Mutations in a minibinder against a DUF4252 domain-containing protein

The target was a DUF4252 domain-containing protein from Prevotellaceae.

Target sequence: MKPRFILSMLLMMVVTAASAQSANLKVSQVFNGKVVPMERMVVTKVKGRALSKYGLNYYRSARFVANRRERSQCIEAVEQDMRADKHTSSVQKRSEKRTSIAFKLKQQGDNNRYVSLVCTKEANNQYAITVIYMEGPVKSLSELNKLINK

Starting binder, our first reference: MHLFDWGHEITEIALKNIDSDDPEGIVRKLIKVSKPQVEEFDDLVNQFITKKFVYVIIFKDNVLTILAFRKGKQVVEYIYDNDSGEESIEKIPQ

Predicted structure:
Amino acid sequence: MKPRFILSMLLMMVVTAASAQSANLKVSQVFNGKVVPMERMVVTKVKGRALSKYGLNYYRSARFVANRRERSQCIEAVEQDMRADKHTSSVQKRSEKRTSIAFKLKQQGDNNRYVSLVCTKEANNQYAITVIYMEGPVKSLSELNKLINK
Amino acid sequence: MHLFDWGHEITEIALKNIDSDDPEGIVRKLIKVSKPQVEEFDDLVNQFITKKFVYVIIFKDNVLTILAFRKGKQVVEYIYDNDSGEESIEKIPQ
């Protein structure tokens, strides 16, 4: 019981701690429940050596089902972060049923930082949305995509 | 299973059951997807939050551990040691 309680406290600290390097991003509004309330989202944090295969050491995601207004707010937040750094590399794919945006943020610290959004239209004008924030030594979007898709 | 495919499946389970009051049932769904990965995944912690519970999945030293917490208190524990084949699940009364 007591060792499990100590482990619980450490793990809860990890979950509740946001990366300082993401604090000023508009996409943080999504992770913090400002677009869709926390009760409707699954927010995930991943750490560990298994990430190093992908050139990463930190991963955070939010997944939820959104209506049209919430989708627009989420995409706008991501696009504002992308446009705020005019030096960024990015990949965007848009179709009737799917929007995909990924970009590398301006270097701030030792790790490279990446944001990804995937939005898929579902039935009844609902949208399945995943927003991802990643950090790590991986140098570019191209390299990251190769490692993830390998 | 690729790490990101596993992460997707875990997230889908969590989202489909975001309102659940049955953390042992959720843990059993997580076991089904996670147990086959124990030899491939090393030193990995995945933590996610639903409306009422926090779930933690840990792969370390050929052992899979899955925990569920309600308001900071552990309510379910699953442990599988792949070396011995021993496994246990414990539901802690509220």

Every structure and outcome described here was predicted by computation, and none was measured in an experiment.

1. With Q74L, the binder was predicted to bind the target better. Q74, on the binder's fourth strand, had only grazed target S8, and the leucine found no consistent partner. Binder K60 also came near target R49, a like charge, so the contacts did not explain the gain. This mutant became the reference.

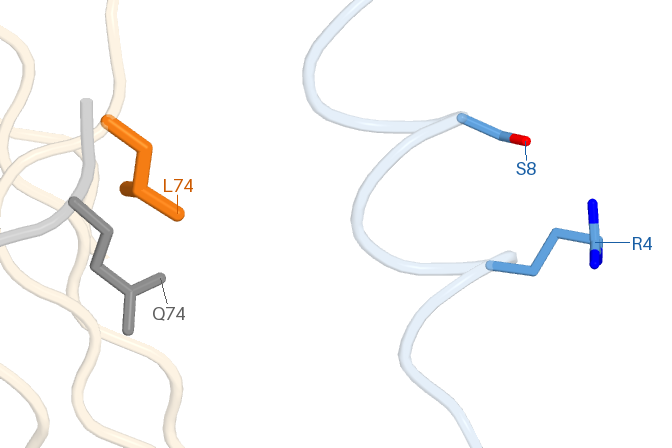
Q74L near target R4 and S8, with the old side chain gray, the new one orange and target residues blue. In every panel, a dashed line is a polar contact in that particular model; the text goes by what most predictions agree on, which may be fewer bonds.

2. H2N versus the reference: equivalent predicted binding. This loop histidine had rested against target Y54 and I148 and hydrogen-bonded to the I148 backbone. Asparagine kept only the hydrogen bond, while binder L3 gained a backbone hydrogen bond to target Y54 and binder F69 met target L11. The ring's packing seemed dispensable or compensated. We kept H2.

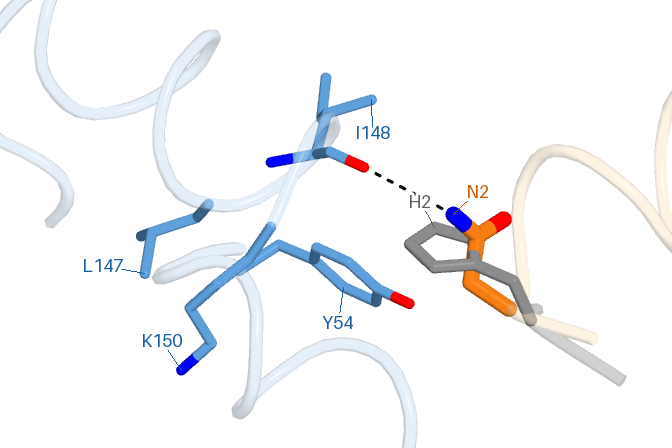
H2N beside target Y54, L147, I148 and K150.

3. When V45P went into the binder, predicted affinity fell sharply. V45, on the first strand, had paired backbone to backbone with target K47, and the mutant could not be placed reliably on the target. Proline has no amide hydrogen and fits strands poorly, so it probably broke that pairing. The reference stood.

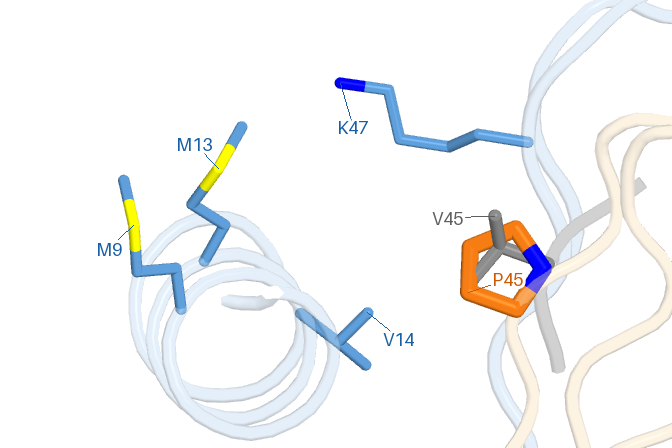
V45P with target M9, M13, V14 and K47.

4. With E12M, the binder was expected to bind worse. E12, on the first helix, had formed a salt bridge with target R63, which methionine merely brushed. The bridge from binder D42 to target R49 disappeared too. Losing these charge pairs was the likely cost, and E12 stayed.

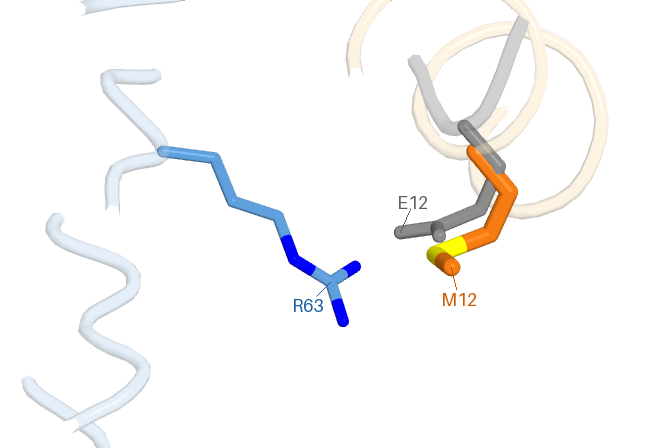
E12M next to target R63.

5. L44Q against the reference: far weaker predicted binding. L44, on the first strand, had nestled against target V46 and A50; with glutamine, no dependable complex emerged. A polar amide was presumably a poor match for those small nonpolar side chains. We retained the leucine.

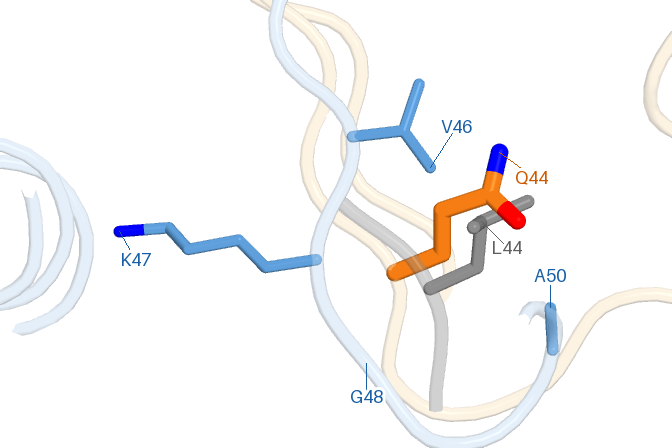
L44Q among target V46, K47, G48 and A50.

6. When D42W was introduced, computed affinity dropped steeply. In the reference, this loop aspartate made a salt bridge with target R49 and a backbone hydrogen bond with target A50. The mutant's placement was uncertain, so lost charge, added bulk or an altered loop could each have been responsible. D42 remained.

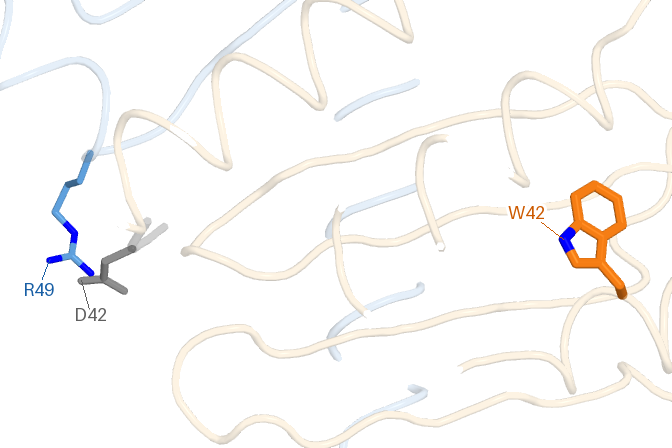
D42W near target R49, with the mutant laid onto the reference's pose.

7. With F4M, the binder was predicted to bind less well. F4, on the first helix, had packed against target Y54, Y59 and I148, and methionine reached the same residues. Binder L3 added a backbone hydrogen bond to target Y54, and binder F69 touched target L11. A flat, rigid ring probably filled this tyrosine-lined patch better than a flexible chain, and we kept F4.

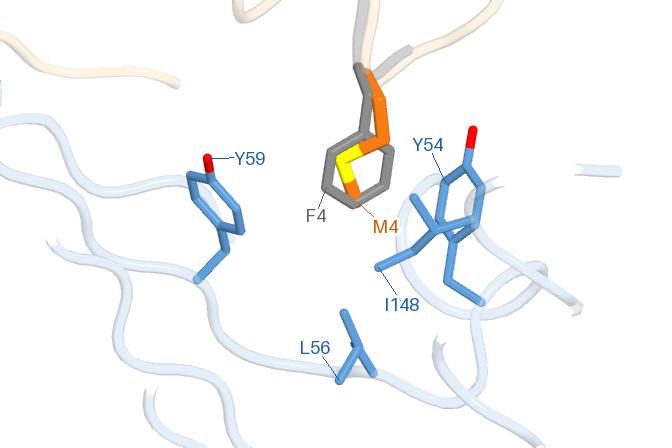
F4M amid target Y54, L56, Y59 and I148.

8. F4Y compared with the reference: much weaker modelled binding. Phenylalanine's packing on target Y54, Y59 and I148 gave way to no trustworthy bound arrangement. Tyrosine adds only a hydroxyl, which suggested that the patch had no room or no partner for a polar tip. Aromatic character alone was not enough, and F4 stayed again.

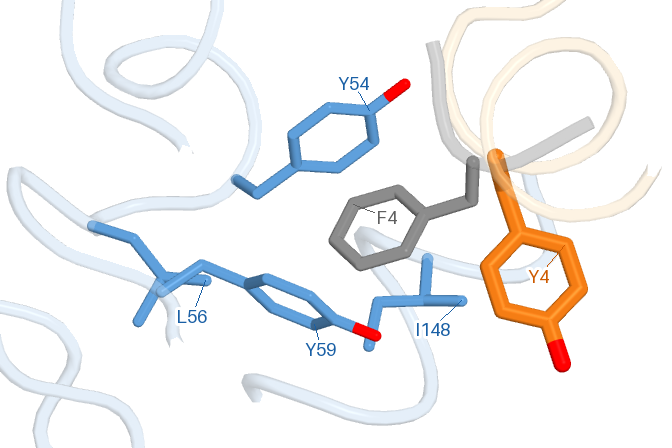
F4Y with target Y54, L56, Y59 and I148.

9. When F69Y went in, predicted affinity held about level. F69, on the third strand, had no persistent target contact, whereas tyrosine leaned on target L11. Binder K60 also no longer sat close to target R49. Neither change brought a clear benefit, so the reference was unchanged.

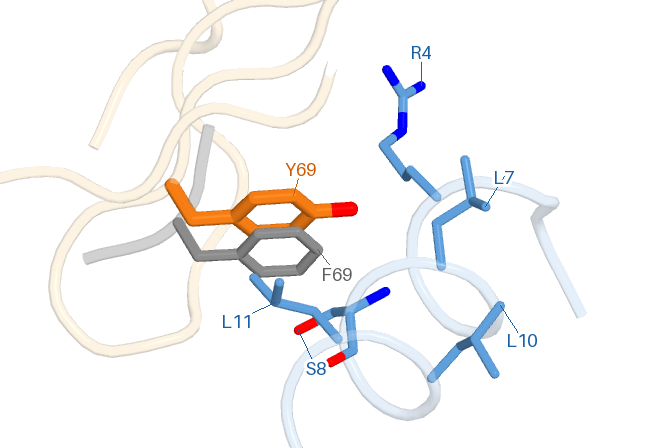
F69Y near target R4, L7, S8, L10 and L11.

10. With G7L, the binder was expected to bind far better. Glycine, on the first helix, had made no lasting contact, but leucine reached target V46 and Y59. The like-charge approach of binder K60 to target R49 also vanished. Leucine plausibly filled a hydrophobic gap and steadied the helix, which glycine tends to loosen. G7L joined Q74L in the reference.

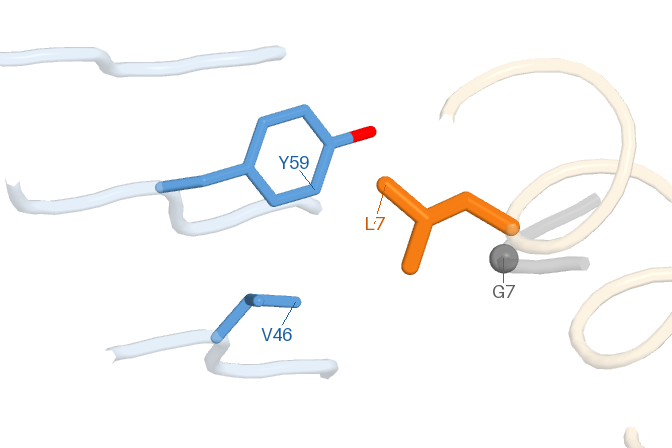
G7L beside target V46 and Y59.

11. A14L versus the reference: far stronger predicted binding. Both side chains, on the first helix, touched target V42. With leucine, binder T11 and T50 also settled onto V42 and binder L15 reached target F64, while binder I18 left target R40 and M41. The larger residue apparently tightened the packing around V42. We carried A14L forward.

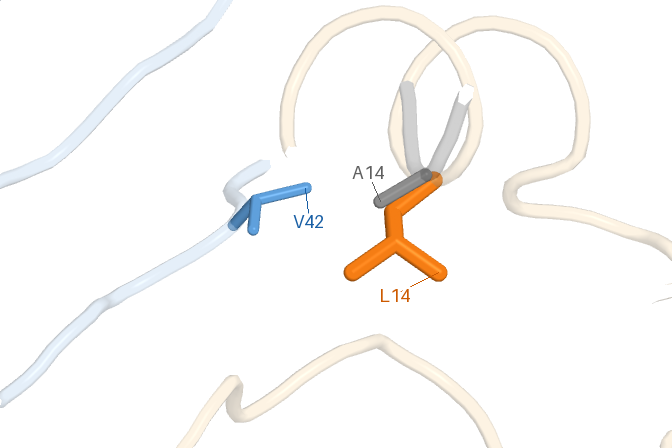
A14L next to target V42.

12. When L15I was put in, computed affinity stayed much the same. L15, on the first helix, had lain against target V42 and F64; isoleucine kept V42 and exchanged F64 for target R63. Either nonpolar shape seemed adequate here, and the reference kept leucine.

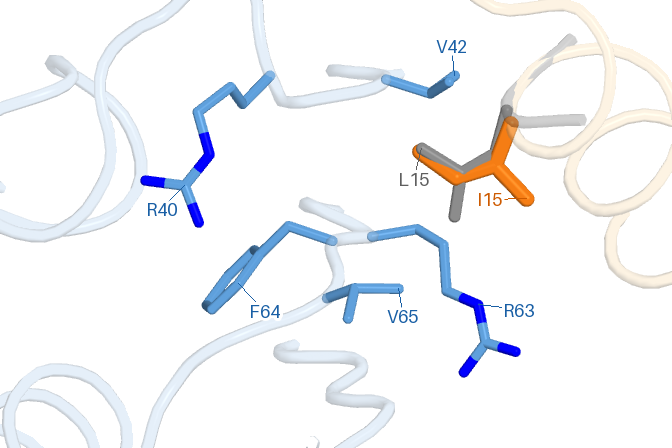
L15I among target R40, V42, R63, F64 and V65.

13. With V45Q, the binder was predicted to bind about equally well. Glutamine preserved the first strand's backbone hydrogen bonding to target K47, although binder E40 lost a salt bridge with target K53. Set beside the proline mutant, this suggested that the main chain mattered more than the side chain here. V45 stayed.

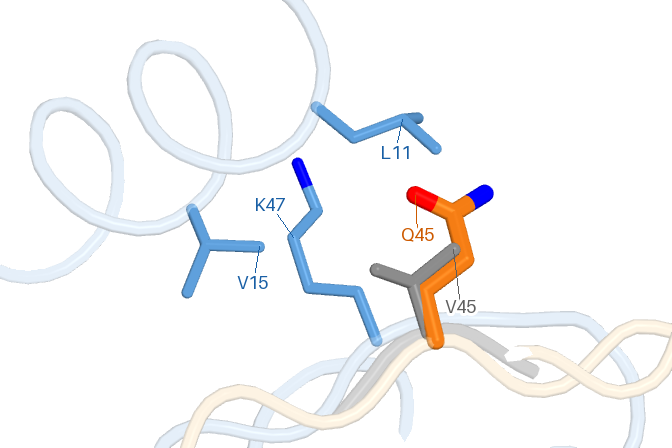
V45Q with target L11, V15 and K47.

14. L3Q against the reference: weaker predicted binding. Leucine and glutamine both contacted target Y54 from the start of the first helix, but the polar amide probably covered the ring less favorably. The bridge from binder E40 to target K53 was lost too, though V45Q had shed it without evident cost. We kept L3.

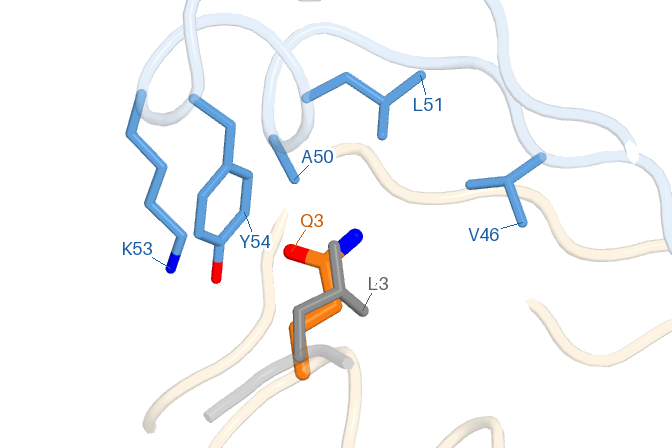
L3Q near target V46, A50, L51, K53 and Y54.

15. When N46T entered the binder, modelled affinity was roughly unchanged. On the first strand, threonine sat against target V46, as asparagine had. Binder L44 lost its contact with that valine, and binder E40 its bridge to target K53, with no clear penalty. Either small polar residue seemed to serve, and N46 remained.

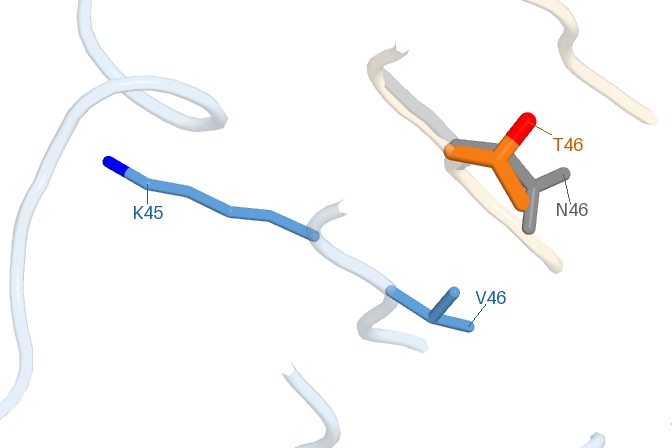
N46T beside target K45 and V46.

16. With V45T, the binder was expected to bind about as well as the reference. Threonine, branched like valine and well suited to strands, maintained the backbone pairing with target K47. Binder H8 and T11 gained hydrogen bonds to target R63, without a discernible advantage. The mutation was not carried forward.

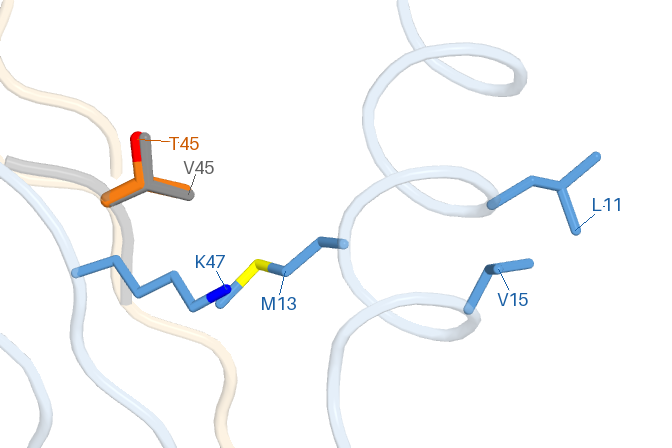
V45T with target L11, M13, V15 and K47.

The best design overall was Q74L+G7L+A14L, which was predicted to bind far better than the starting binder, through a confidently modelled interface.

Final sequence: MHLFDWLHEITEILLKNIDSDDPEGIVRKLIKVSKPQVEEFDDLVNQFITKKFVYVIIFKDNVLTILAFRKGKLVVEYIYDNDSGEESIEKIPQ

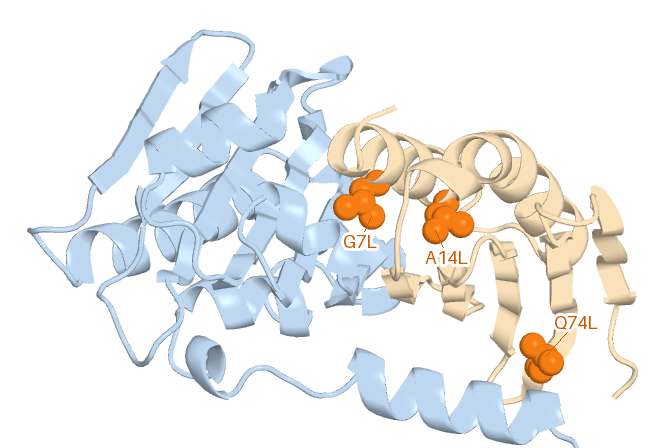
The final complex, with the target pale blue, the binder pale orange and the side chains of Q74L+G7L+A14L as orange spheres.

So what did this target want from a binder? The predictions favored a well-filled nonpolar face on the binder's first helix: L3 against target Y54, F4 against target Y54, Y59 and I148, L7 against target V46 and Y59, and L14 against target V42. Leucines at 7 and 14 gave the largest gains, and position 15 accepted leucine or isoleucine.

They also favored a first strand whose backbone paired with target V43, K45 and K47, with nonpolar binder L44 against target V46 and A50. Binder position 45 accepted valine, glutamine or threonine, and position 46 asparagine or threonine. Around this core, the models preferred acidic binder E12 facing target R63, and aspartate at 42, although its salt bridge was absent from the final complex. Leucine was preferred at 74 for unclear reasons; it ended up against target R4, which formed salt bridges with binder E77 and E90.

What the predictions argued against was proline in the pairing strand, glutamine at 3 or 44, methionine or tyrosine at 4, methionine at 12, and tryptophan at 42.